# Side-chain changes in a minibinder for a PTS EIIB domain

The target is a PTS EIIB type-3 domain-containing protein from Thomasclavelia.

Target sequence: MKRILLLCAAGITTSLLTKKLDDLIREVNEEYQVIACPVAEVAIQGIQAEILLLSPQVRFNYAKIQQMFPDKLVLKIGAEDYKNLNAEKIIKDLKNNLK

Starting binder: SREERTVSYFAIFVRAANRGESVPSAADRAYFKAIDDEDDGVLPGLYDVLTLLKNSPDLLRELLAETSAESPEEEIARAYRKVARAR

Predicted structure:
Amino acid sequence: MKRILLLCAAGITTSLLTKKLDDLIREVNEEYQVIACPVAEVAIQGIQAEILLLSPQVRFNYAKIQQMFPDKLVLKIGAEDYKNLNAEKIIKDLKNNLK
Amino acid sequence: SREERTVSYFAIFVRAANRGESVPSAADRAYFKAIDDEDDGVLPGLYDVLTLLKNSPDLLRELLAETSAESPEEEIARAYRKVARAR
């Protein structure tokens, strides 16, 4: 099982979006799962992640996290997509950044 | 100042929580206002205090006992600095 890590501040929006993303990505590729993670755990949990997604509340961490994992895809989720739980758009953007 | 702007966003959280909103919901209100304003400079301080309050029920209870949905910004600024020092 390959992991996509959603780096977040804990909240209602984070819980709902993680569930929607996990459901949609499994429909496209059953080998992937989406797991939410607080920023404090990224150094450990990011090791096994294939892709890291940053929620808008923690986007100030982008440069630090990309430096921590220079060979991994690190993407910032757009604020409107996050607020509106637009999981389909987020997955589309993710796919556009692969290959 | 950055602290003054951070206090303004924190006030959104404090007032929503005093009106009975859950901590996660009140926090989202504060974050999304800062994000909509594109005021990223306040996000680290806001994240630190909101995360501490989420994880510290006693500190949250004290904050809400000392504030109200109508608290003026000066009262909220004092509360913000108290929470920031508790880290």
């Amino acid at each position: 099982m390959k992991r996509i890590l959603l780096l977040c501040a804990a909240g209602i929006t984070t819980s709902l979006l993680t569930k929607k993303l996990d459901d949609l990505i499994r429909e496209v590729n059953e080998e992937y799962q989406v797991i939410a993670c607080p920023v404090a755990e990224v150094a450990i949990q990011g090791i096994q992640a294939e892709i890291l997604l940053l929620s808008p509340q923690v986007r100030f961490n982008y440069a630090k996290i990309q430096q921590m994992f220079p060979d991994k895809l690190v993407l910032k989720i757009g604020a409107e997509d996050y607020k509106n739980l637009n999981a389909e758009k987020i997955i589309k953007d993710l796919k556009n950044n692969l290959k | 100042s950055r602290e003054e702007r951070t206090v303004s966003y924190f006030a959104i959280f404090v007032r929503a929580a005093n009106r009975g909103e859950s901590v996660p919901s009140a926090a989202d209100r504060a974050y999304f206002k800062a994000i909509d304003d594109e005021d990223d400079g306040v996000l680290p301080g806001l994240y630190d205090v909101l995360t501490l309050l989420k994880n510290s029920p006693d500190l949250l209870r004290e904050l809400l006992a000392e504030t109200s949905a109508e608290s003026p910004e000066e009262e909220i600024a004092r509360a913000y600095r108290k929470v920031a020092r508790a880290r």

All structures and changes in binding described here were predicted by computation, not measured.

## Design 1

The Tyr47→Arg variant's predicted affinity for the target decreased sharply. On the binder's third helix, Tyr47 had rested against target Ala9, Val58 and Phe60; with arginine, no reliable complex emerged. This nonpolar patch probably suited an aromatic ring better than a flexible, charged side chain.

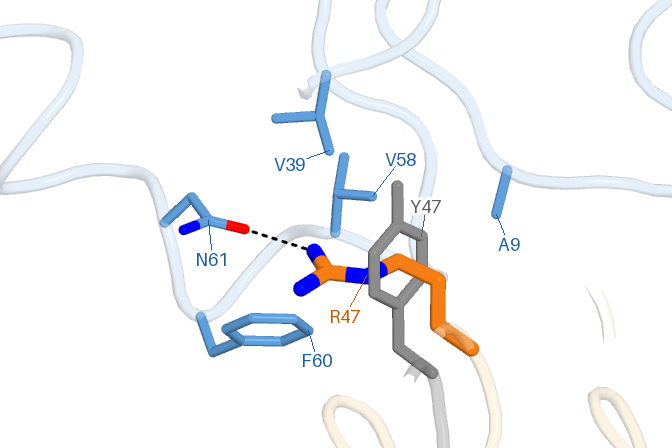
Tyr47→Arg near target Ala9, Val58 and Phe60, with the old side chain gray, the new one orange and target residues blue. Each close-up shows one of several predicted models, with close polar atoms joined by dashes; the text goes by what most predictions agree on, which may be fewer bonds.

## Design 2

Carrying Pro24→Leu, the binder formed a stronger predicted interaction than the starting design. Proline, on the second helix, had touched only target Gly11, whereas leucine also reached Ala10 and Ile12, plausibly burying more nonpolar surface. This became the current lead.

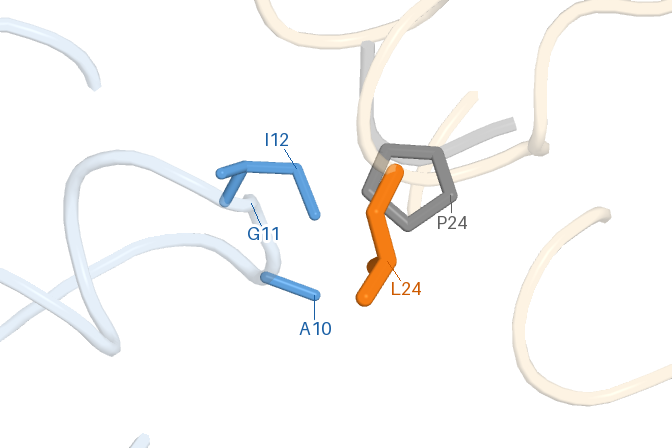
Pro24→Leu beside target Ala10, Gly11 and Ile12.

## Design 3

Here's the takeaway for Ser25→Val + Lys33→Val + Pro44→Arg: predicted binding improved greatly. Val25 settled against target Ile12, which serine had only grazed. Position 33 stayed off the interface, and Arg44, like proline, lay against target Phe60. Binder Leu24 lost its contacts, but Ile35 gained target Tyr82, Lys83 and a backbone hydrogen bond to Arg59.

Better nonpolar packing or removing a proline from the third helix may have helped, though no mutation was isolated. All three were carried forward.

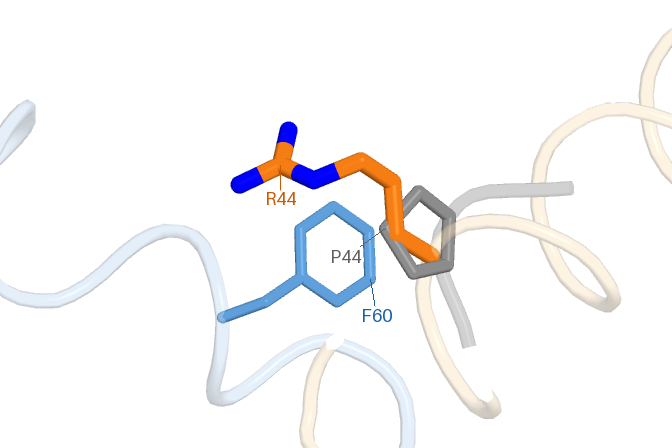
Pro44→Arg beside target Phe60.

## Design 4

Computationally, the binder carrying Phe32→Met + Arg44→Pro + Lys54→Arg + Ser56→Asp bound much less favorably than the current lead. Met32 added target Tyr82 to its Lys83 contact, Arg54 reached Ala10, Pro44 kept Phe60, and Asp56 made no lasting contact. However, binder Ile35 lost what it had just gained, perhaps because the restored proline shifted the helices.

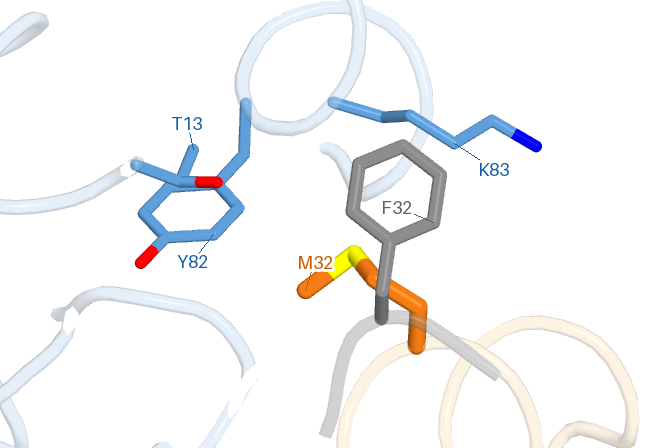
Phe32→Met near target Thr13, Tyr82 and Lys83.

## Design 5

The Asp28→Ser + Ile35→Phe + Asp40→Phe + Tyr47→Lys variant's computed affinity fell steeply, and its placement on the target was uncertain. In the current lead, Asp28 hydrogen-bonded to target Thr13, Ile35 sat among Pro56, Gln57, Ala79, Tyr82 and Lys83, and Asp40 formed a salt bridge with Arg59. These were all altered along with the Tyr47 ring, so no single cause stood out.

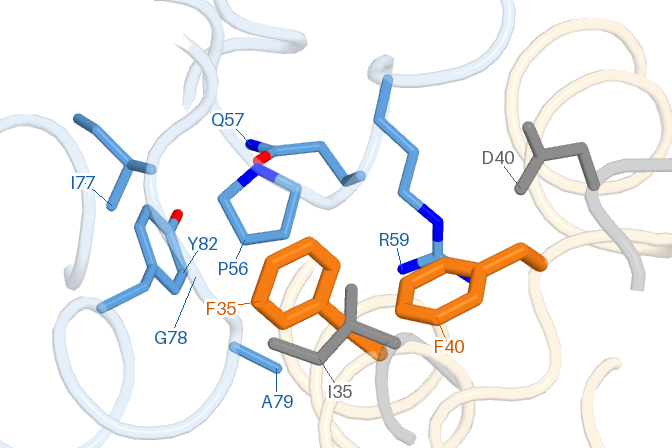
Ile35→Phe + Asp40→Phe, laid onto the earlier design's pose, near target Pro56, Arg59 and Tyr82.

## Design 6

With Asp28→Ala + Ile35→Gln + Asp37→Asn, the modelled interaction was far weaker than that of the current lead. No dependable binding mode was found. Alanine could not supply Asp28's side-chain hydrogen bonds, and glutamine brought a polar group to a largely nonpolar site. Loop residue Asp37 had bonded to target Arg59 through backbone, so its replacement was harder to interpret.

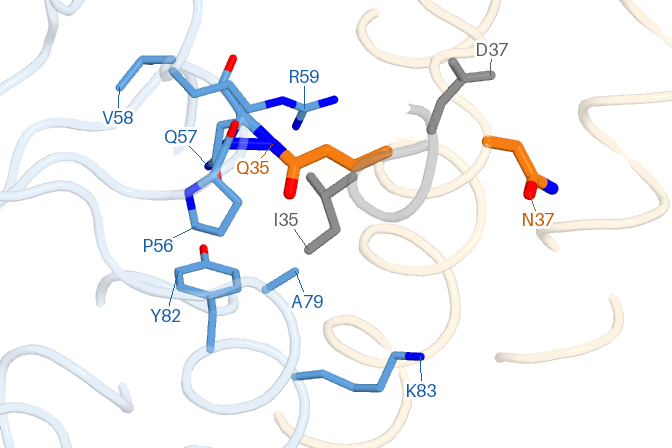
Ile35→Gln + Asp37→Asn near target Pro56, Arg59 and Tyr82.

## Design 7

For Val25→Ser + Tyr31→Phe + Phe32→Met + Arg44→Pro, the takeaway was that predicted binding deteriorated badly. Ser25 let go of target Ile12, Phe31 kept Gln57 but lost Ala9, and Met32 traded Lys83 for Gln57 and Tyr82. Pro44 still touched target Phe60. As in design 4, binder Ile35 lost its hydrogen bond to target Arg59, casting suspicion on the shared Met32 and Pro44.

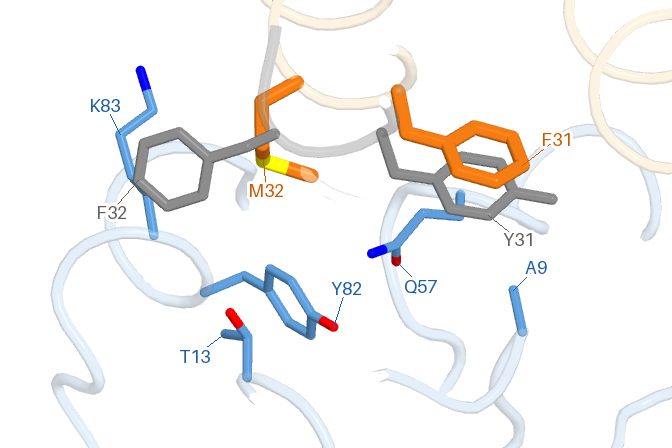
Phe32→Met + Tyr31→Phe near target Ala9, Gln57 and Tyr82.

## Design 8

In the calculations, Val25→Leu + Ile35→Val + Glu38→Lys + Tyr47→Gln bound far less well than the current lead. Leu25 kept target Ile12, and position 38 still only brushed Arg59. The shorter Val35 lost target Tyr82, while Gln47 retained Phe60 but gave up Ala9, Val39 and Val58. Reduced nonpolar packing was a likely cause.

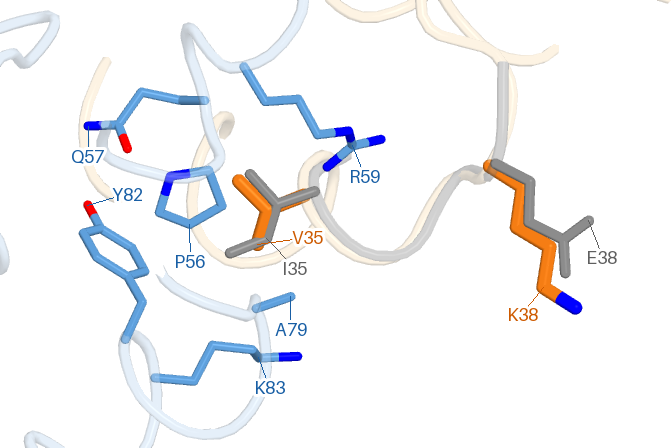
Ile35→Val + Glu38→Lys near target Arg59, Ala79 and Tyr82.

## Design 9

The Ser56→Asp variant's predicted affinity was roughly maintained. Neither side chain at this binder loop position engaged the target steadily, which fitted the neutral result, although binder Ile35 lost target Gln57. The current lead stayed unchanged.

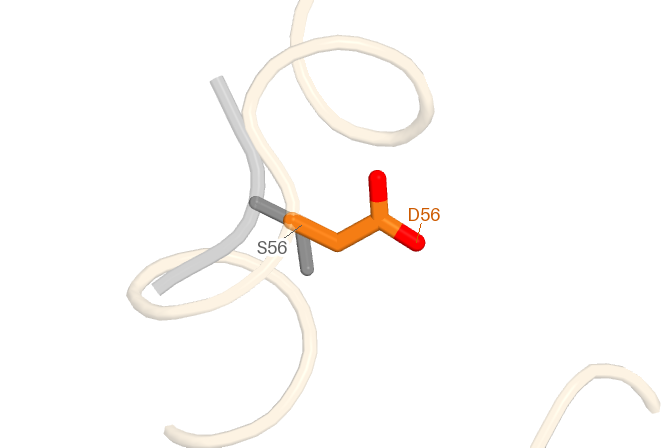
Ser56→Asp, with no target residue close enough to be drawn.

## Design 10

Carrying Val23→Leu + Arg29→Ala + Lys54→Glu + Ser56→Asp, the binder formed a stronger computed interaction than the current lead. Positions 23, 29 and 56 had no lasting target contacts before or after, and position 54 merely went from grazing target Ala9 to grazing Ala10. Binder Ile35 lost target Gln57, but Leu24 regained Ala10, Gly11 and Ile12.

The mutated residues' own contacts did not explain the gain, which may have been indirect. This design became the current lead.

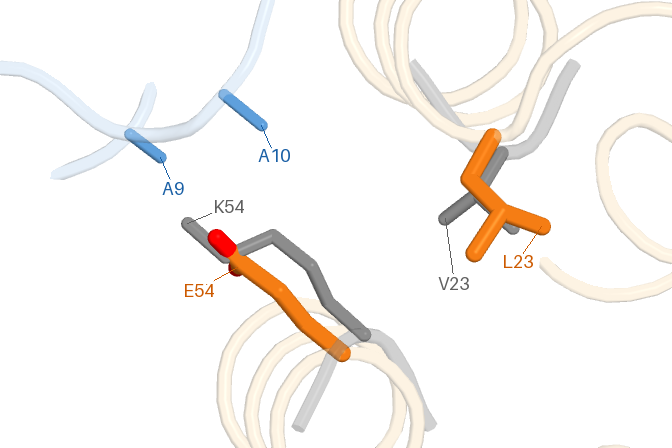
Lys54→Glu + Val23→Leu, with target Ala9 and Ala10.

## Design 11

The takeaway for Ile35→Asp + Leu43→Met + Arg44→Glu was a large loss of predicted binding. The complex could not be modelled with confidence. Leu43 had nestled against target Gln57, Arg59 and Phe60, with Arg44 also on Phe60. Burying a charge in place of Ile35 was probably costly, though the other mutations may have contributed.

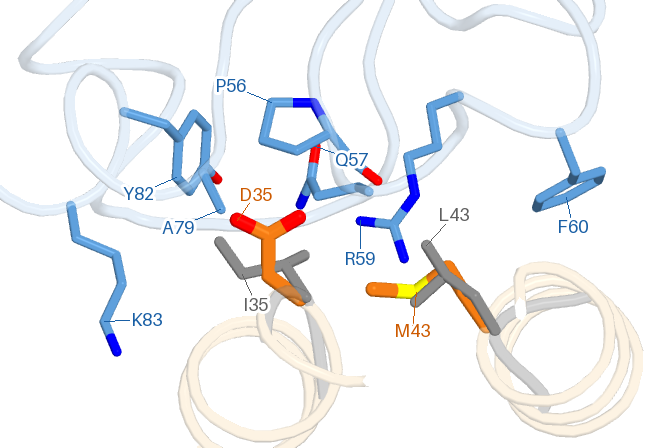
Ile35→Asp + Leu43→Met, laid onto the earlier design's pose, near target Pro56, Phe60 and Tyr82.

## Design 12

Computationally, Ile35→Phe + Asp37→Glu + Tyr47→Phe + Glu54→Thr compared very unfavorably with the current lead. Glu37 and Phe47 preserved their predecessors' contacts, while Thr54 lost a marginal one. Phe35 lost target Pro56 and the backbone hydrogen bond to Arg59, and binder Asp36 lost its salt bridge with target Lys83. Despite new backbone bonds from binder Tyr31 and Glu38, the larger ring at 35 may have fitted poorly.

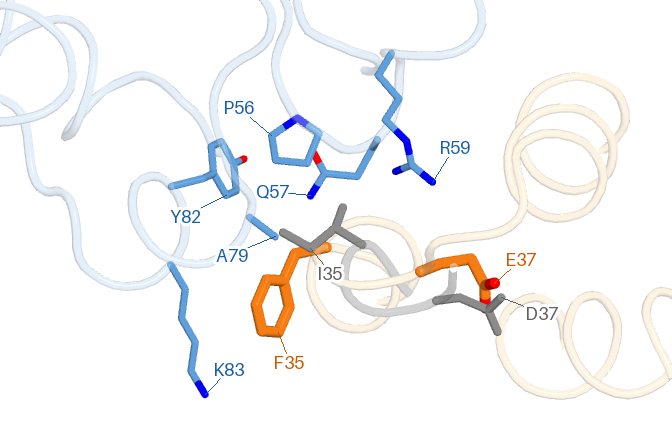
Ile35→Phe + Asp37→Glu near target Pro56, Arg59 and Lys83.

## Design 13

The Tyr31→Leu + Phe32→Tyr + Ile35→Glu + Arg44→Met variant's predicted affinity dropped heavily, leaving no trustworthy pose. Binder Tyr31 had covered target Ala9 and Gln57, and Phe32 had leaned on Lys83. Losing the ring at 31 and adding charge at 35 were both plausible causes.

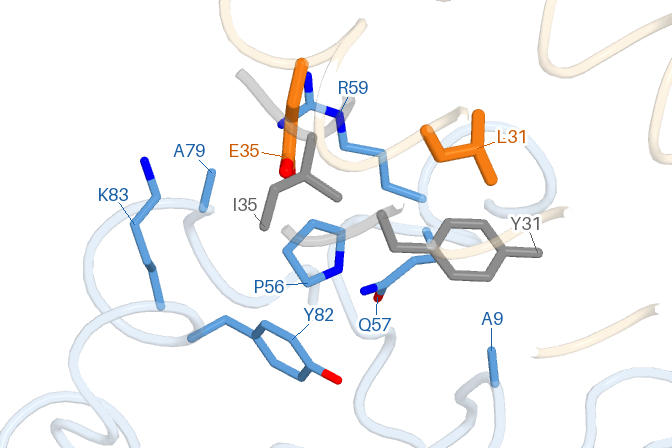
Ile35→Glu + Tyr31→Leu near target Ala9, Gln57 and Tyr82.

## Design 14

Carrying Tyr31→Ser, the binder had a much weaker modelled interaction than the current lead. Serine lost target Ala9 and scarcely reached Gln57. Binder Leu43 also lost target Gln57, and new contacts from binder Ile35 and Asp36 did not compensate. This single mutation suggested that the broad tyrosine side chain mattered, since a hydroxyl alone could not replace it.

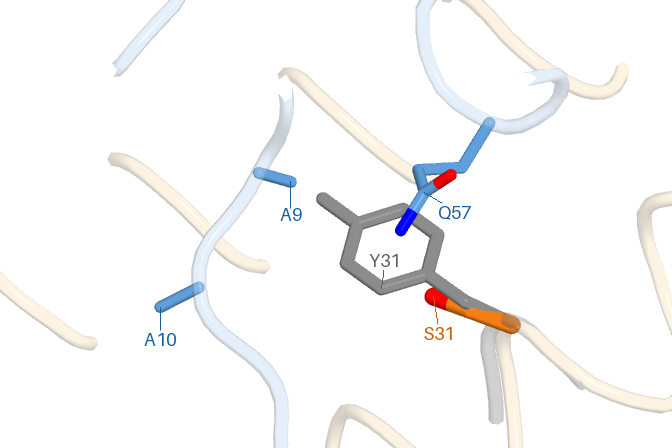
Tyr31→Ser beside target Ala9, Ala10 and Gln57.

## Design 15

With Tyr31→Ile + Arg44→Thr + Tyr47→Phe, the takeaway was that predicted binding worsened greatly. No convincing complex was obtained. Phe47 had kept tyrosine's contacts in design 12, so suspicion fell more on the other mutations, which removed the ring over target Ala9 and Gln57 and shortened the side chain beside Phe60.

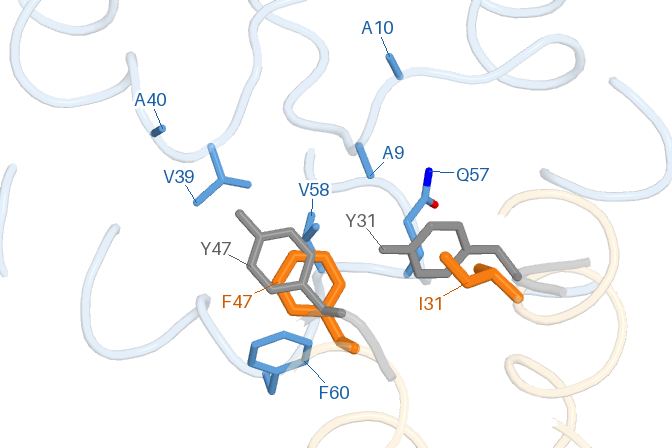
Tyr47→Phe + Tyr31→Ile near target Ala9, Gln57, Val58 and Phe60.

## Design 16

In the model, Leu24→Ala + Asp28→Glu + Ile35→Asp + Arg44→Glu bound far less favorably than the current lead. Its pose was unresolved. Binder Asp28 had hydrogen-bonded to the backbone of target Ile12 and Thr13, an arrangement that the longer glutamate might not reproduce. Alanine also shortened the reach of position 24, and the charge changes at 35 and 44 repeated those of design 11.

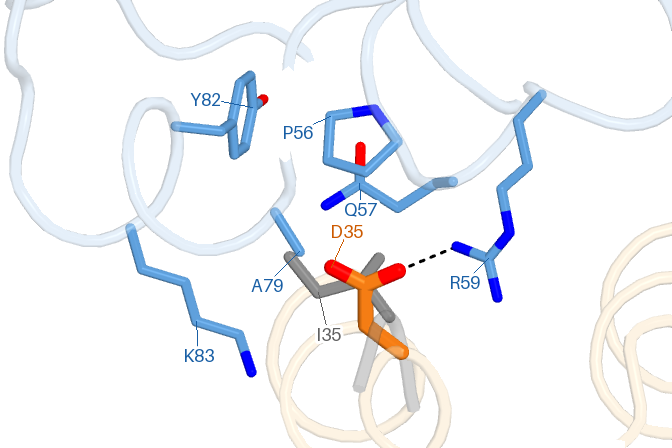
Ile35→Asp near target Pro56, Ala79 and Tyr82.

## Design 17

The Leu24→Val + Ile35→Ser + Asp40→Leu + Leu43→Trp variant's computed affinity decreased greatly, with no reliable placement on the target. Positions 24 and 35 lost nonpolar bulk, Leu40 could not form the salt bridge with target Arg59, and tryptophan may have crowded target Phe60. These effects could not be separated.

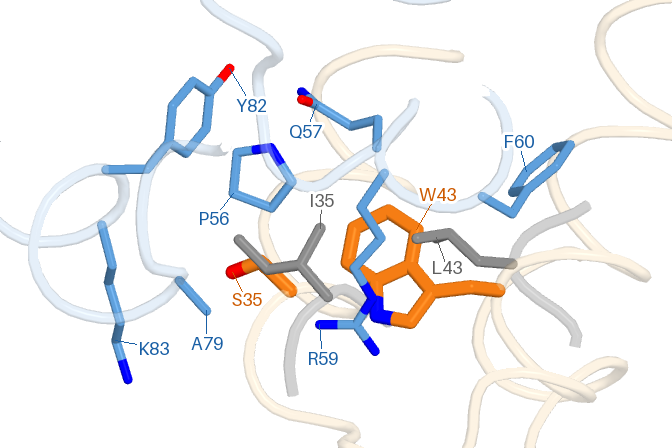
Ile35→Ser + Leu43→Trp near target Pro56, Arg59 and Phe60.

## What this target wants from a binder

Design 10 was the best overall, with a confidently modelled interface and much better predicted binding than the start. It carried Val23→Leu + Pro24→Leu + Ser25→Val + Arg29→Ala + Lys33→Val + Pro44→Arg + Lys54→Glu + Ser56→Asp.

Final binder: SREERTVSYFAIFVRAANRGESLLVAADAAYFVAIDDEDDGVLRGLYDVLTLLENDPDLLRELLAETSAESPEEEIARAYRKVARAR

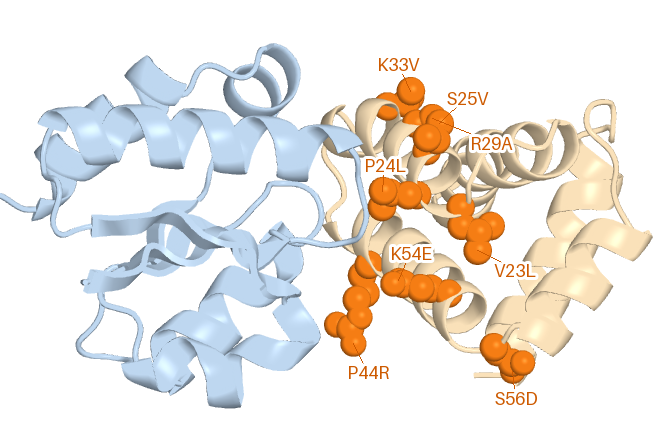
The final complex, with the target pale blue, the binder pale orange and side chains that differ from the start as orange spheres.

The predictions favored nonpolar packing by the binder's second and third helices. Single mutations gave the clearest evidence: leucine at 24 against target Ala10, Gly11 and Ile12, tyrosine at 31 over Ala9 and Gln57, and tyrosine at 47 on the patch around Val58 and Phe60.

Combined mutations suggested keeping a medium-sized, branched, nonpolar isoleucine at 35, between target Pro56 and Tyr82. They also favored binder Val25 against target Ile12, Phe32 against Lys83, and Leu43 and Arg44 beside Phe60. Binder aspartates supplied the polar anchors: Asp28 hydrogen-bonded to target Ile12 and Thr13, while Asp36 and Asp40 paired with Lys83 and Arg59.

The predictions argued against a small side chain at 31 or a positive charge at 47. Less directly, they discouraged changing the size or polarity of Ile35, replacing Asp28 or Asp40, and restoring proline at 44.